# Designing a minibinder for a Bacteroidales HEAT repeat protein

The target is a HEAT repeat domain-containing protein from Bacteroidales, or possibly one domain of it. Its binding site is a mostly helical surface, with nonpolar side chains bordered by acidic residues and loops.

Target sequence: MRKILQDKINMNDINKICIMTQGKENDHRKEELYQLTFDENDRVSFNALWALTHFDEANNPWLFQKHNELIDRVLAEKNETKRRLMLHLLLRQPFEEESLRSDFIDFCIAKITACSQPYAIRCYCMKLAYEQMKYYPELLKELRMALDMLEQEVLSPGLLSAKKQIMKKIKRSLGKFGK

Starting binder, 64 residues: QRRRIDIKELVVRISAYFLAAREVQEYARRRRRRGDGGISKATADAIEESFYEEILAQRLSELR

In silico complex, binder last:
């Protein structure tokens, strides 16, 4: 597996890796692929993360076992491409109220306004902020104010779409807490 | 413990982030109106961090 991931690969190669590693009978191969996301060689670790993002939804319970480790890695990661892929994995996971982490909430909020950050990271962090804050009307009100501030900059199509989606979710959630 | 979120403190931290971002946007707007050009994204983030730390320290002391 590692030898395949050392090379430049395409989507056909990713699909083959996913077929080989997904499913209940391939638990050892899934774990091997996940461990390769830690590899020193950035091409190996990137390709391993890229393959994980294409796992089907049946693997989400297995991926959720990595939840807190993925959060720790996102906070420490300096390679923005790998950070983006890990945020993508976290977006597939539930954020339960009793296990929320204030350090990850802070990280997500800081990225929404960070102009130097890639648009994809800002979009993912906006969505992840909502998924963590949705339990608290006070936090949702702050998030709404923050998203309103983004109107002072020219938003990329992706950021604008994410903002509109999250604003609708906030409105529904606040309506449920108290008319 | 990590399971309990201090909502009041978190509201203060979130507010400080966005107030700092507003300060940077206003600073950049004033520069453009003067004809001084823009600031780099890295510079904007550094200035935002400075405003954030100042605002956060003040607001947390008021919370106590």
């Amino acid at each position: 597996m590692r030898k395949i991931l050392q090379d430049k690969i395409n989507m056909n190669d990713i699909n083959k890796i996913c077929i080989m590693t997904q499913g209940k009978e391939n638990d050892h191969r899934k774990e091997e692929l996940y461990q390769l996301t830690f590899d020193e060689n950035d091409r190996v670790s990137f390709n391993a993360l890229w393959a994980l993002t294409h796992f089907d939804e049946a693997n989400n319970p297995w991926l959720f076992q990595k939840h807190n480790e993925l959060i720790d890695r996102v906070l420490a990661e300096k390679n923005e491409t790998k950070r983006r892929l890990m945020l993508h994995l976290l977006l597939r996971q539930p954020f339960e109220e009793e296990s929320l982490r204030s350090d990850f909430i802070d990280f997500c909020i800081a990225k929404i306004t960070a102009c130097s950050q890639p648009y994809a990271i800002r979009c993912y962090c906006m969505k992840l902020a909502y998924e963590q804050m949705k339990y608290y009307p006070e936090l949702l009100k702050e998030l709404r104010m923050a998203l309103d501030m983004l109107e002072q900059e020219v938003l990329s199509p992706g950021l604008l779409s994410a903002k509109k989606q999250i604003m609708k979710k906030i409105k529904r959630s606040l309506g449920k807490f108290g008319k | 413990q990590r399971r309990r979120i201090d909502i009041k403190e978190l509201v203060v931290r979130i507010s400080a982030y966005f107030l700092a971002a507003r300060e940077v946007q206003e600073y950049a707007r004033r520069r453009r109106r003067r004809g001084d050009g823009g600031i780099s994204k890295a510079t904007a983030d550094a200035i935002e961090e400075s405003f954030y730390e100042e605002i956060l320290a003040q607001r947390l002391s008021e919370l106590r």

Every structure here is computed, and every gain, loss or tie is an estimate rather than a measurement.

The starting binder lays its first helix along the target's I105, I109, T113, L139 and A146. Its second helix meets the target's loop at A114 to S116. Every change is to the binder, and each trial builds on, and is judged against, the best design so far.

## The two helices and the N-terminal loop

Trial 1. Would V11H, F18S and R22D, all in the first helix, hurt the binder's predicted grip?

Result: Yes, they would weaken it. Previously, V11 rests against the target's E138 and E142, F18 against T113 and A146, and R22 grazes M149. The variant cannot be placed reliably. Losing nonpolar surface may matter, but no single change can be blamed.

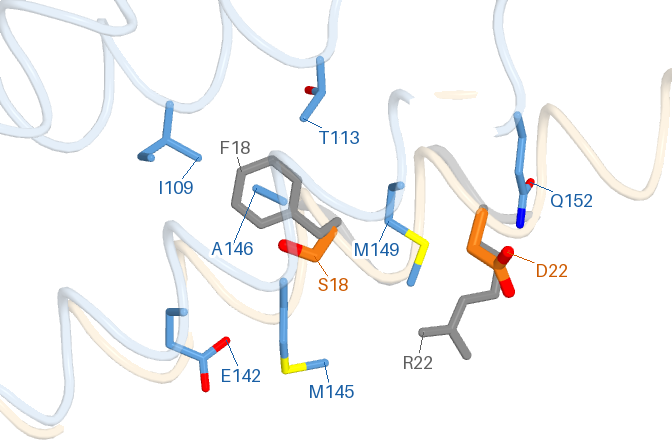
F18S and R22D near the target's T113, A146 and M149, with old side chains gray, new ones orange and target residues blue. Here and below, any dashes link polar atoms that lie close in one sampled model; some don't hold up in repeat predictions, and the text doesn't count them.

Trial 2. Is predicted binding worse or better with A44V, in the second helix?

Result: Better, and V44 is carried forward. Alanine has no lasting contact, while the larger valine just reaches the target's C115. Meanwhile, the binder's K41 loses touch with C115, and D45 gives up its hydrogen bonds to the backbone of C115 and S116. These contacts do not readily explain the gain.

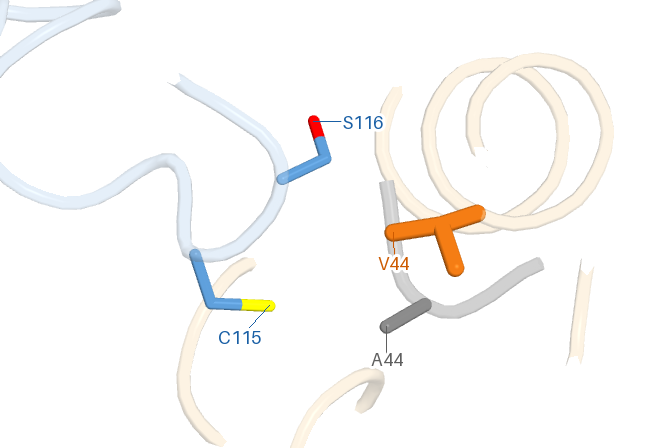
A44V beside the target's C115 and S116.

Trial 3. Is R2K, in the N-terminal loop, predicted to be better, worse or the same?

Result: The same, roughly, so R2 stays. Both side chains are positive, and neither settles against the target.

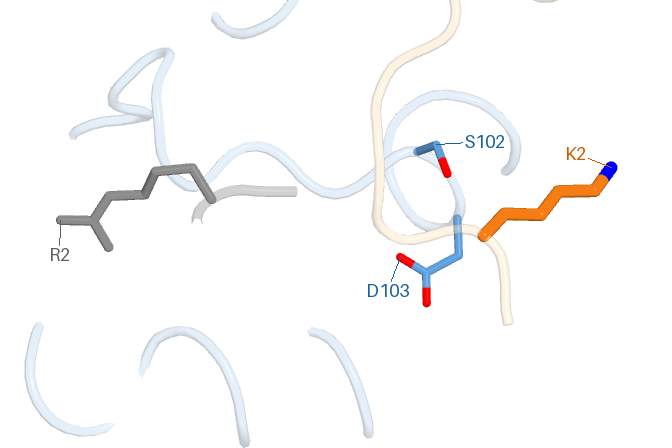
R2K near the target's S102 and D103, with the old binder overlaid on the new pose.

## The first helix and the target's acidic residues

Trial 4. Would I7K with V11A hurt predicted binding?

Result: No, it should hold about steady, and neither is kept. I7 lies against the target's Y136, E138 and L139. Lysine loses L139 but retains the others and forms a salt bridge with E138, which may compensate. Alanine at 11 only brushes L139 and E142. Elsewhere, the binder's L10 reaches I109, and its R2 approaches the similarly charged R101.

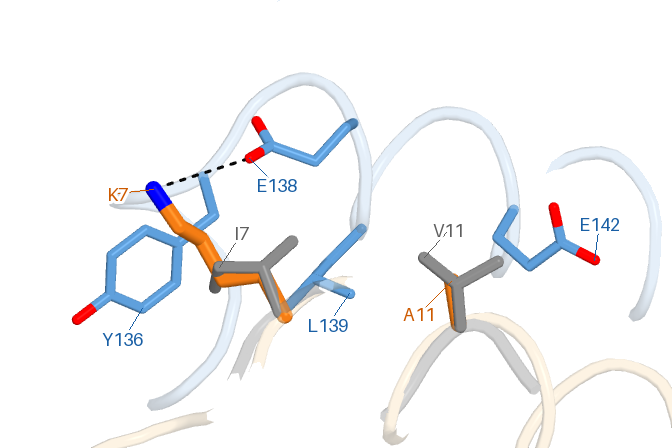
I7K and V11A beside the target's Y136, E138, L139 and E142.

Trial 5. Is predicted binding worse or better with Y17L?

Result: Worse. Y17 covers the target's D106, I109 and A110 and hydrogen bonds to D106. Leucine keeps I109 and A110 but has no polar group for the aspartate, a likely reason for the drop. The binder's R13 now leans on D106, while I14 loses the target's M133 and Q25 loses its hydrogen bond to E153.

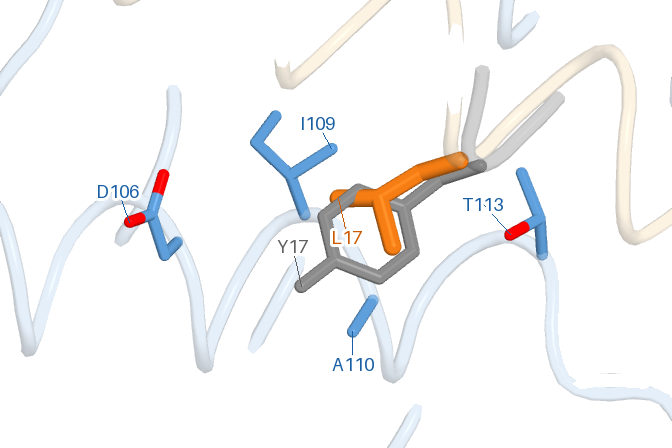
Y17L beside the target's D106, I109 and A110.

## The target's loop and helical face

Trial 6. Is D45N, in the second helix, predicted to be better, worse or the same?

Result: About the same, so D45 stays. Aspartate hydrogen bonds to the target's S116, whereas the uncharged asparagine only skims it. That bond apparently contributes little.

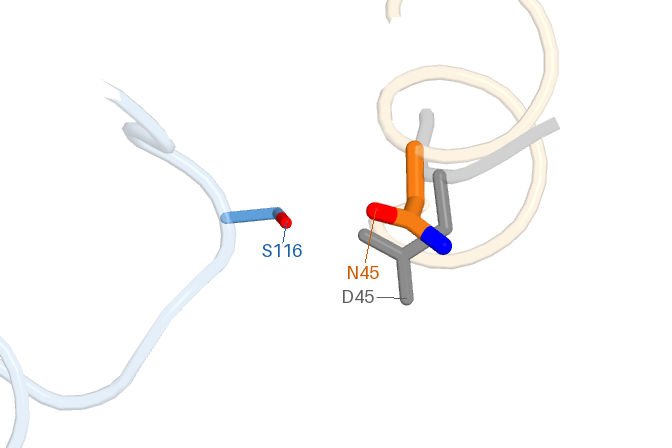
D45N beside the target's S116.

Trial 7. Would L10M, I14T and F18S, along the first helix, hurt the predicted grip?

Result: Yes, they would weaken it, and the binder shifts position. Residue 10 keeps the target's I105 but trades L139 for S102. Threonine at 14 hydrogen bonds to E142 and touches L139, but leaves I109 and M133. Serine at 18 loses the contacts that phenylalanine now makes with A146 and M149. The new hydrogen bond seems a poor exchange for so much nonpolar packing.

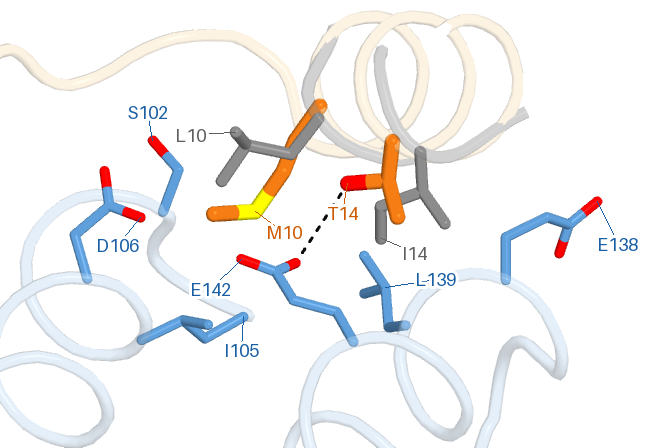
I14T and L10M near the target's S102, I105, L139 and E142, with the old binder overlaid on the new pose.

Trial 8. Is predicted binding worse or better with L10I in the first helix, plus K41S and V44L in the second?

Result: Neither; it is essentially unchanged, and none is kept. Isoleucine, as nonpolar as leucine, preserves the contacts with the target's I105 and L139. Residue 41 swaps a salt bridge with E80 for a light touch on S116, and residue 44 loses C115. These second-helix contacts appear dispensable.

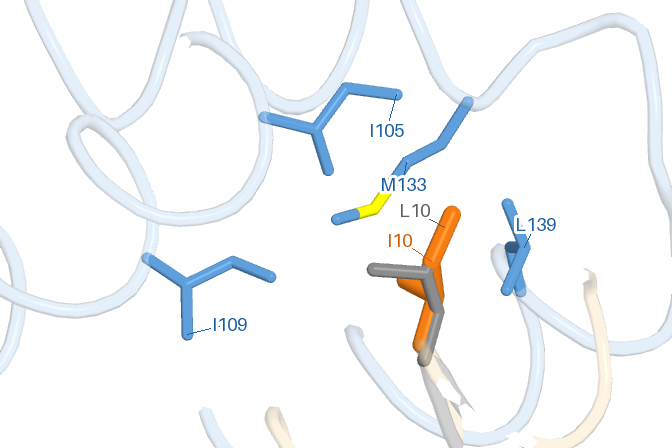
L10I among the target's I105, I109, M133 and L139.

## Along the first helix

Trial 9. Is the combination of R3W in the N-terminal loop with V11K and Q25V predicted to be better, worse or the same?

Result: Much worse, with no dependable binding position. R3 has no stable contact to lose, but valine at 25 cannot repeat glutamine's hydrogen bond to the target's E153. Lysine at 11 might seem suited to E138 and E142, yet this combination gives no support to that idea.

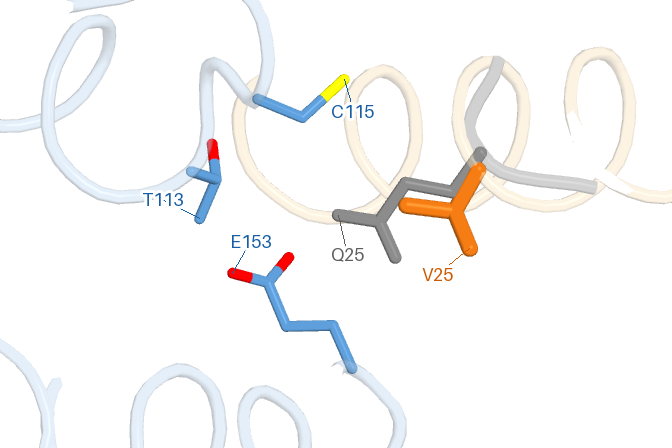
Q25V near the target's C115 and E153, with the variant overlaid on the earlier pose.

Trial 10. Would Y17N with F18D hurt predicted binding?

Result: Yes, severely, and the model finds no convincing placement. The rings that cover the target's I109, A110, A146 and M149 give way to short polar groups. Putting a negative charge against nonpolar surface, with E142 nearby, is plausibly costly.

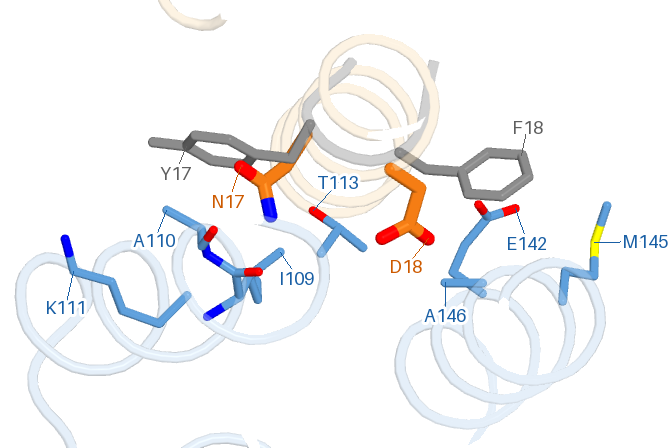
F18D and Y17N near the target's I109, A110, E142 and A146, with the variant overlaid on the earlier pose.

Trial 11. Is predicted binding worse or better with I7Q and F18Q?

Result: Far worse, and the binder's position is uncertain. Amides replace the nonpolar groups facing the target's Y136 and L139 at one end and A146 and M149 at the other. Unlike lysine, glutamine at 7 cannot offer E138 a salt bridge. Either change could be responsible, or both.

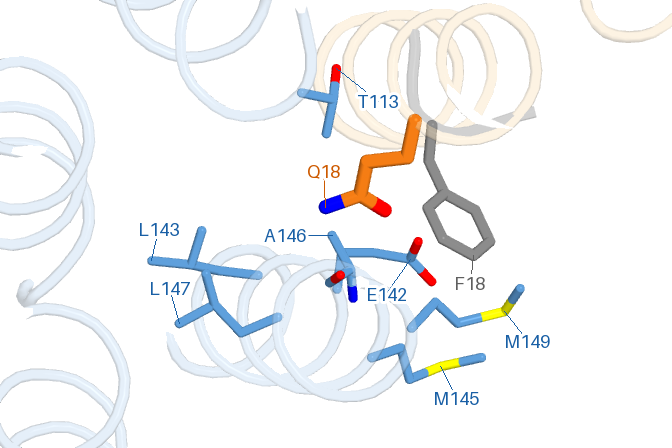
F18Q near the target's M145, A146 and M149, with the variant overlaid on the earlier pose.

Trial 12. Is R13F predicted to be better, worse or the same?

Result: Much worse, leaving no trustworthy model of the complex. R13 forms a salt bridge with the target's D106. Phenylalanine removes that pairing and may also set a rigid, water-repelling ring against the aspartate.

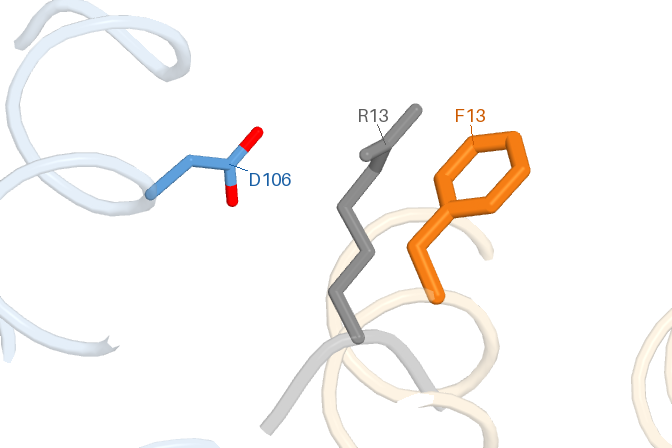
R13F beside the target's D106.

Trial 13. Would V11I hurt the predicted grip?

Result: No, it should stay about level, so V11 remains. Isoleucine keeps the target's E142 and loses E138. As with alanine earlier, a modest nonpolar side chain seems sufficient.

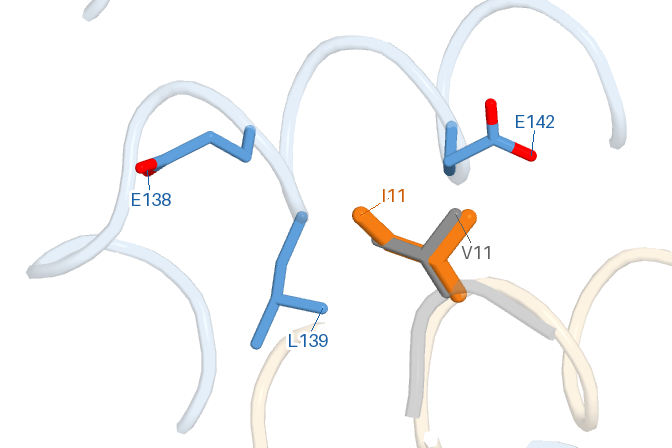
V11I beside the target's E138, L139 and E142.

Trial 14. Is predicted binding worse or better with I7N and A21V?

Result: Far worse, with no reliable placement. Asparagine may be too short and polar to replace isoleucine against the target's Y136 and L139. Valine may crowd T113, where alanine fits. Their effects cannot be separated.

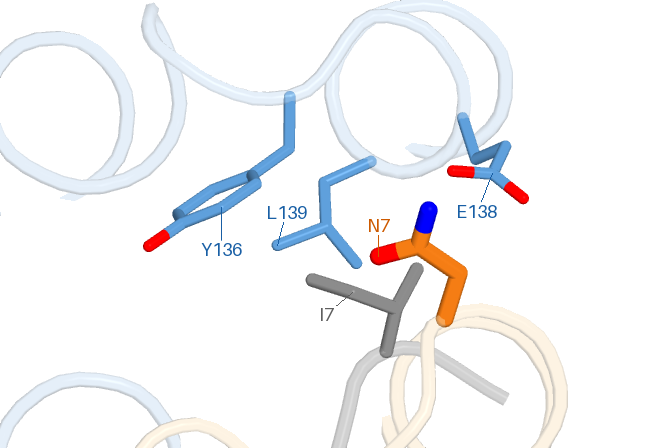
I7N near the target's Y136, E138 and L139, with the variant overlaid on the earlier pose.

## Around the target's T113 and M149

Trial 15. Is Y17H in the first helix with E48H in the second predicted to be better, worse or the same?

Result: Better, and both are carried forward. H17 retains the hydrogen bond to the target's D106 and the contacts with I109 and A110, and adds T113. H48 rests on T113, where glutamate only brushes T113 and A114. Fuller coverage of this threonine may explain the pair's gain.

The binder's Q25 loses its bond to E153, and R13 loses its salt bridge to D106. Neither looks essential, so the missing bridge alone may not account for R13F.

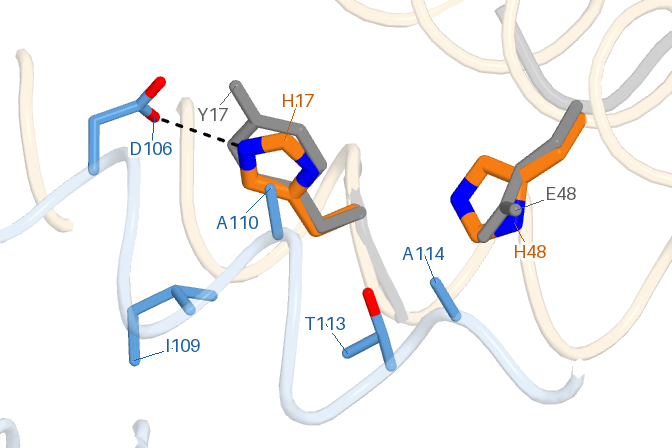
Y17H and E48H around the target's D106, I109, A110 and T113.

Trial 16. Would Q1L and R3K in the N-terminal loop, together with F18T, hurt predicted binding?

Result: No, they would improve it, and all are kept. Residue 1 remains free of lasting contacts, while residue 3 begins to graze the target's L100. T18 preserves phenylalanine's contacts with A146 and M149, perhaps through its methyl group, which serine, aspartate and glutamine lack. A ring is evidently not required, but the source of the gain is unclear.

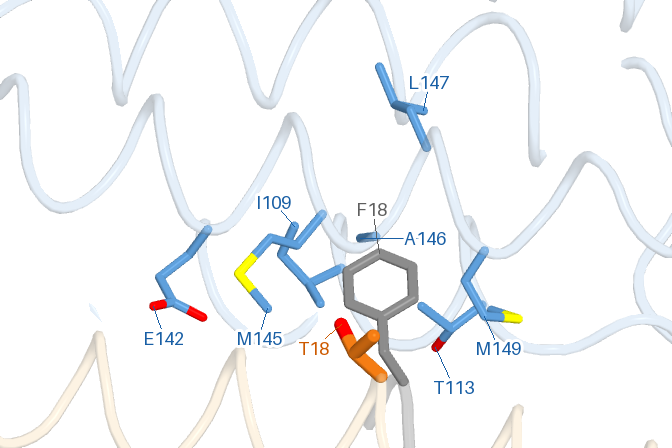
F18T near the target's T113, A146 and M149.

Trial 17. Is predicted binding worse or better with R2S in the N-terminal loop and R22Q in the first helix?

Result: Neither; it is about unchanged, and neither is kept. R2 now lies against the target's S99, whereas serine just touches E98. Glutamine at 22 sits more fully on M149 than arginine does. These small shifts may cancel, or matter little.

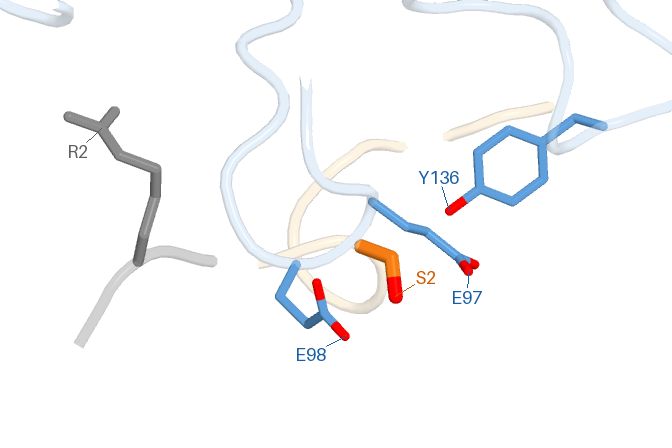
R2S near the target's E97 and E98, with the old binder overlaid on the new pose.

## What this target wants from a binder

The best design comes from trial 16 and carries Q1L, R3K, Y17H, F18T, A44V and E48H. It is predicted to bind far better than the start, with a confidently modelled interface.

Final binder: LRKRIDIKELVVRISAHTLAAREVQEYARRRRRRGDGGISKATVDAIHESFYEEILAQRLSELR

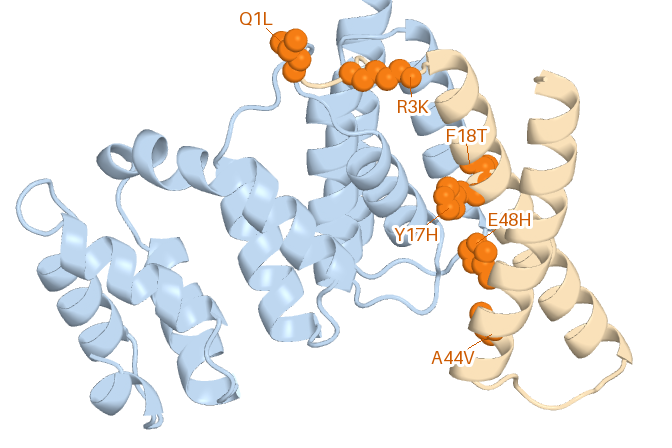
The whole final complex, with the target pale blue, the binder pale orange and side chains that differ from the start as orange spheres.

The predictions favor an interface carried by the first helix. Its nonpolar I7, L10 and I14 cover the target's I105, I109, M133, Y136 and L139. Lysine at 7 and isoleucine at 10 are tolerated in the combinations tried, and position 11 accepts alanine, valine or isoleucine.

At binder position 17, they favor a ring that covers I109 and A110 while hydrogen bonding to D106. Position 18 suits threonine or phenylalanine against A146 and M149. Arginine at 13 and alanine at 21 are the safest choices. In the second helix, valine at 44 and histidine at 48, the latter tested with H17, are favored, while positions 41 and 45 appear forgiving.

The clearest things to avoid are phenylalanine at 13 and leucine at 17, each of which lowers predicted binding on its own. Evidence from combined changes also argues against amides at 7, histidine or lysine at 11, threonine at 14, asparagine at 17, valine at 21, and serine, aspartate or glutamine at 18.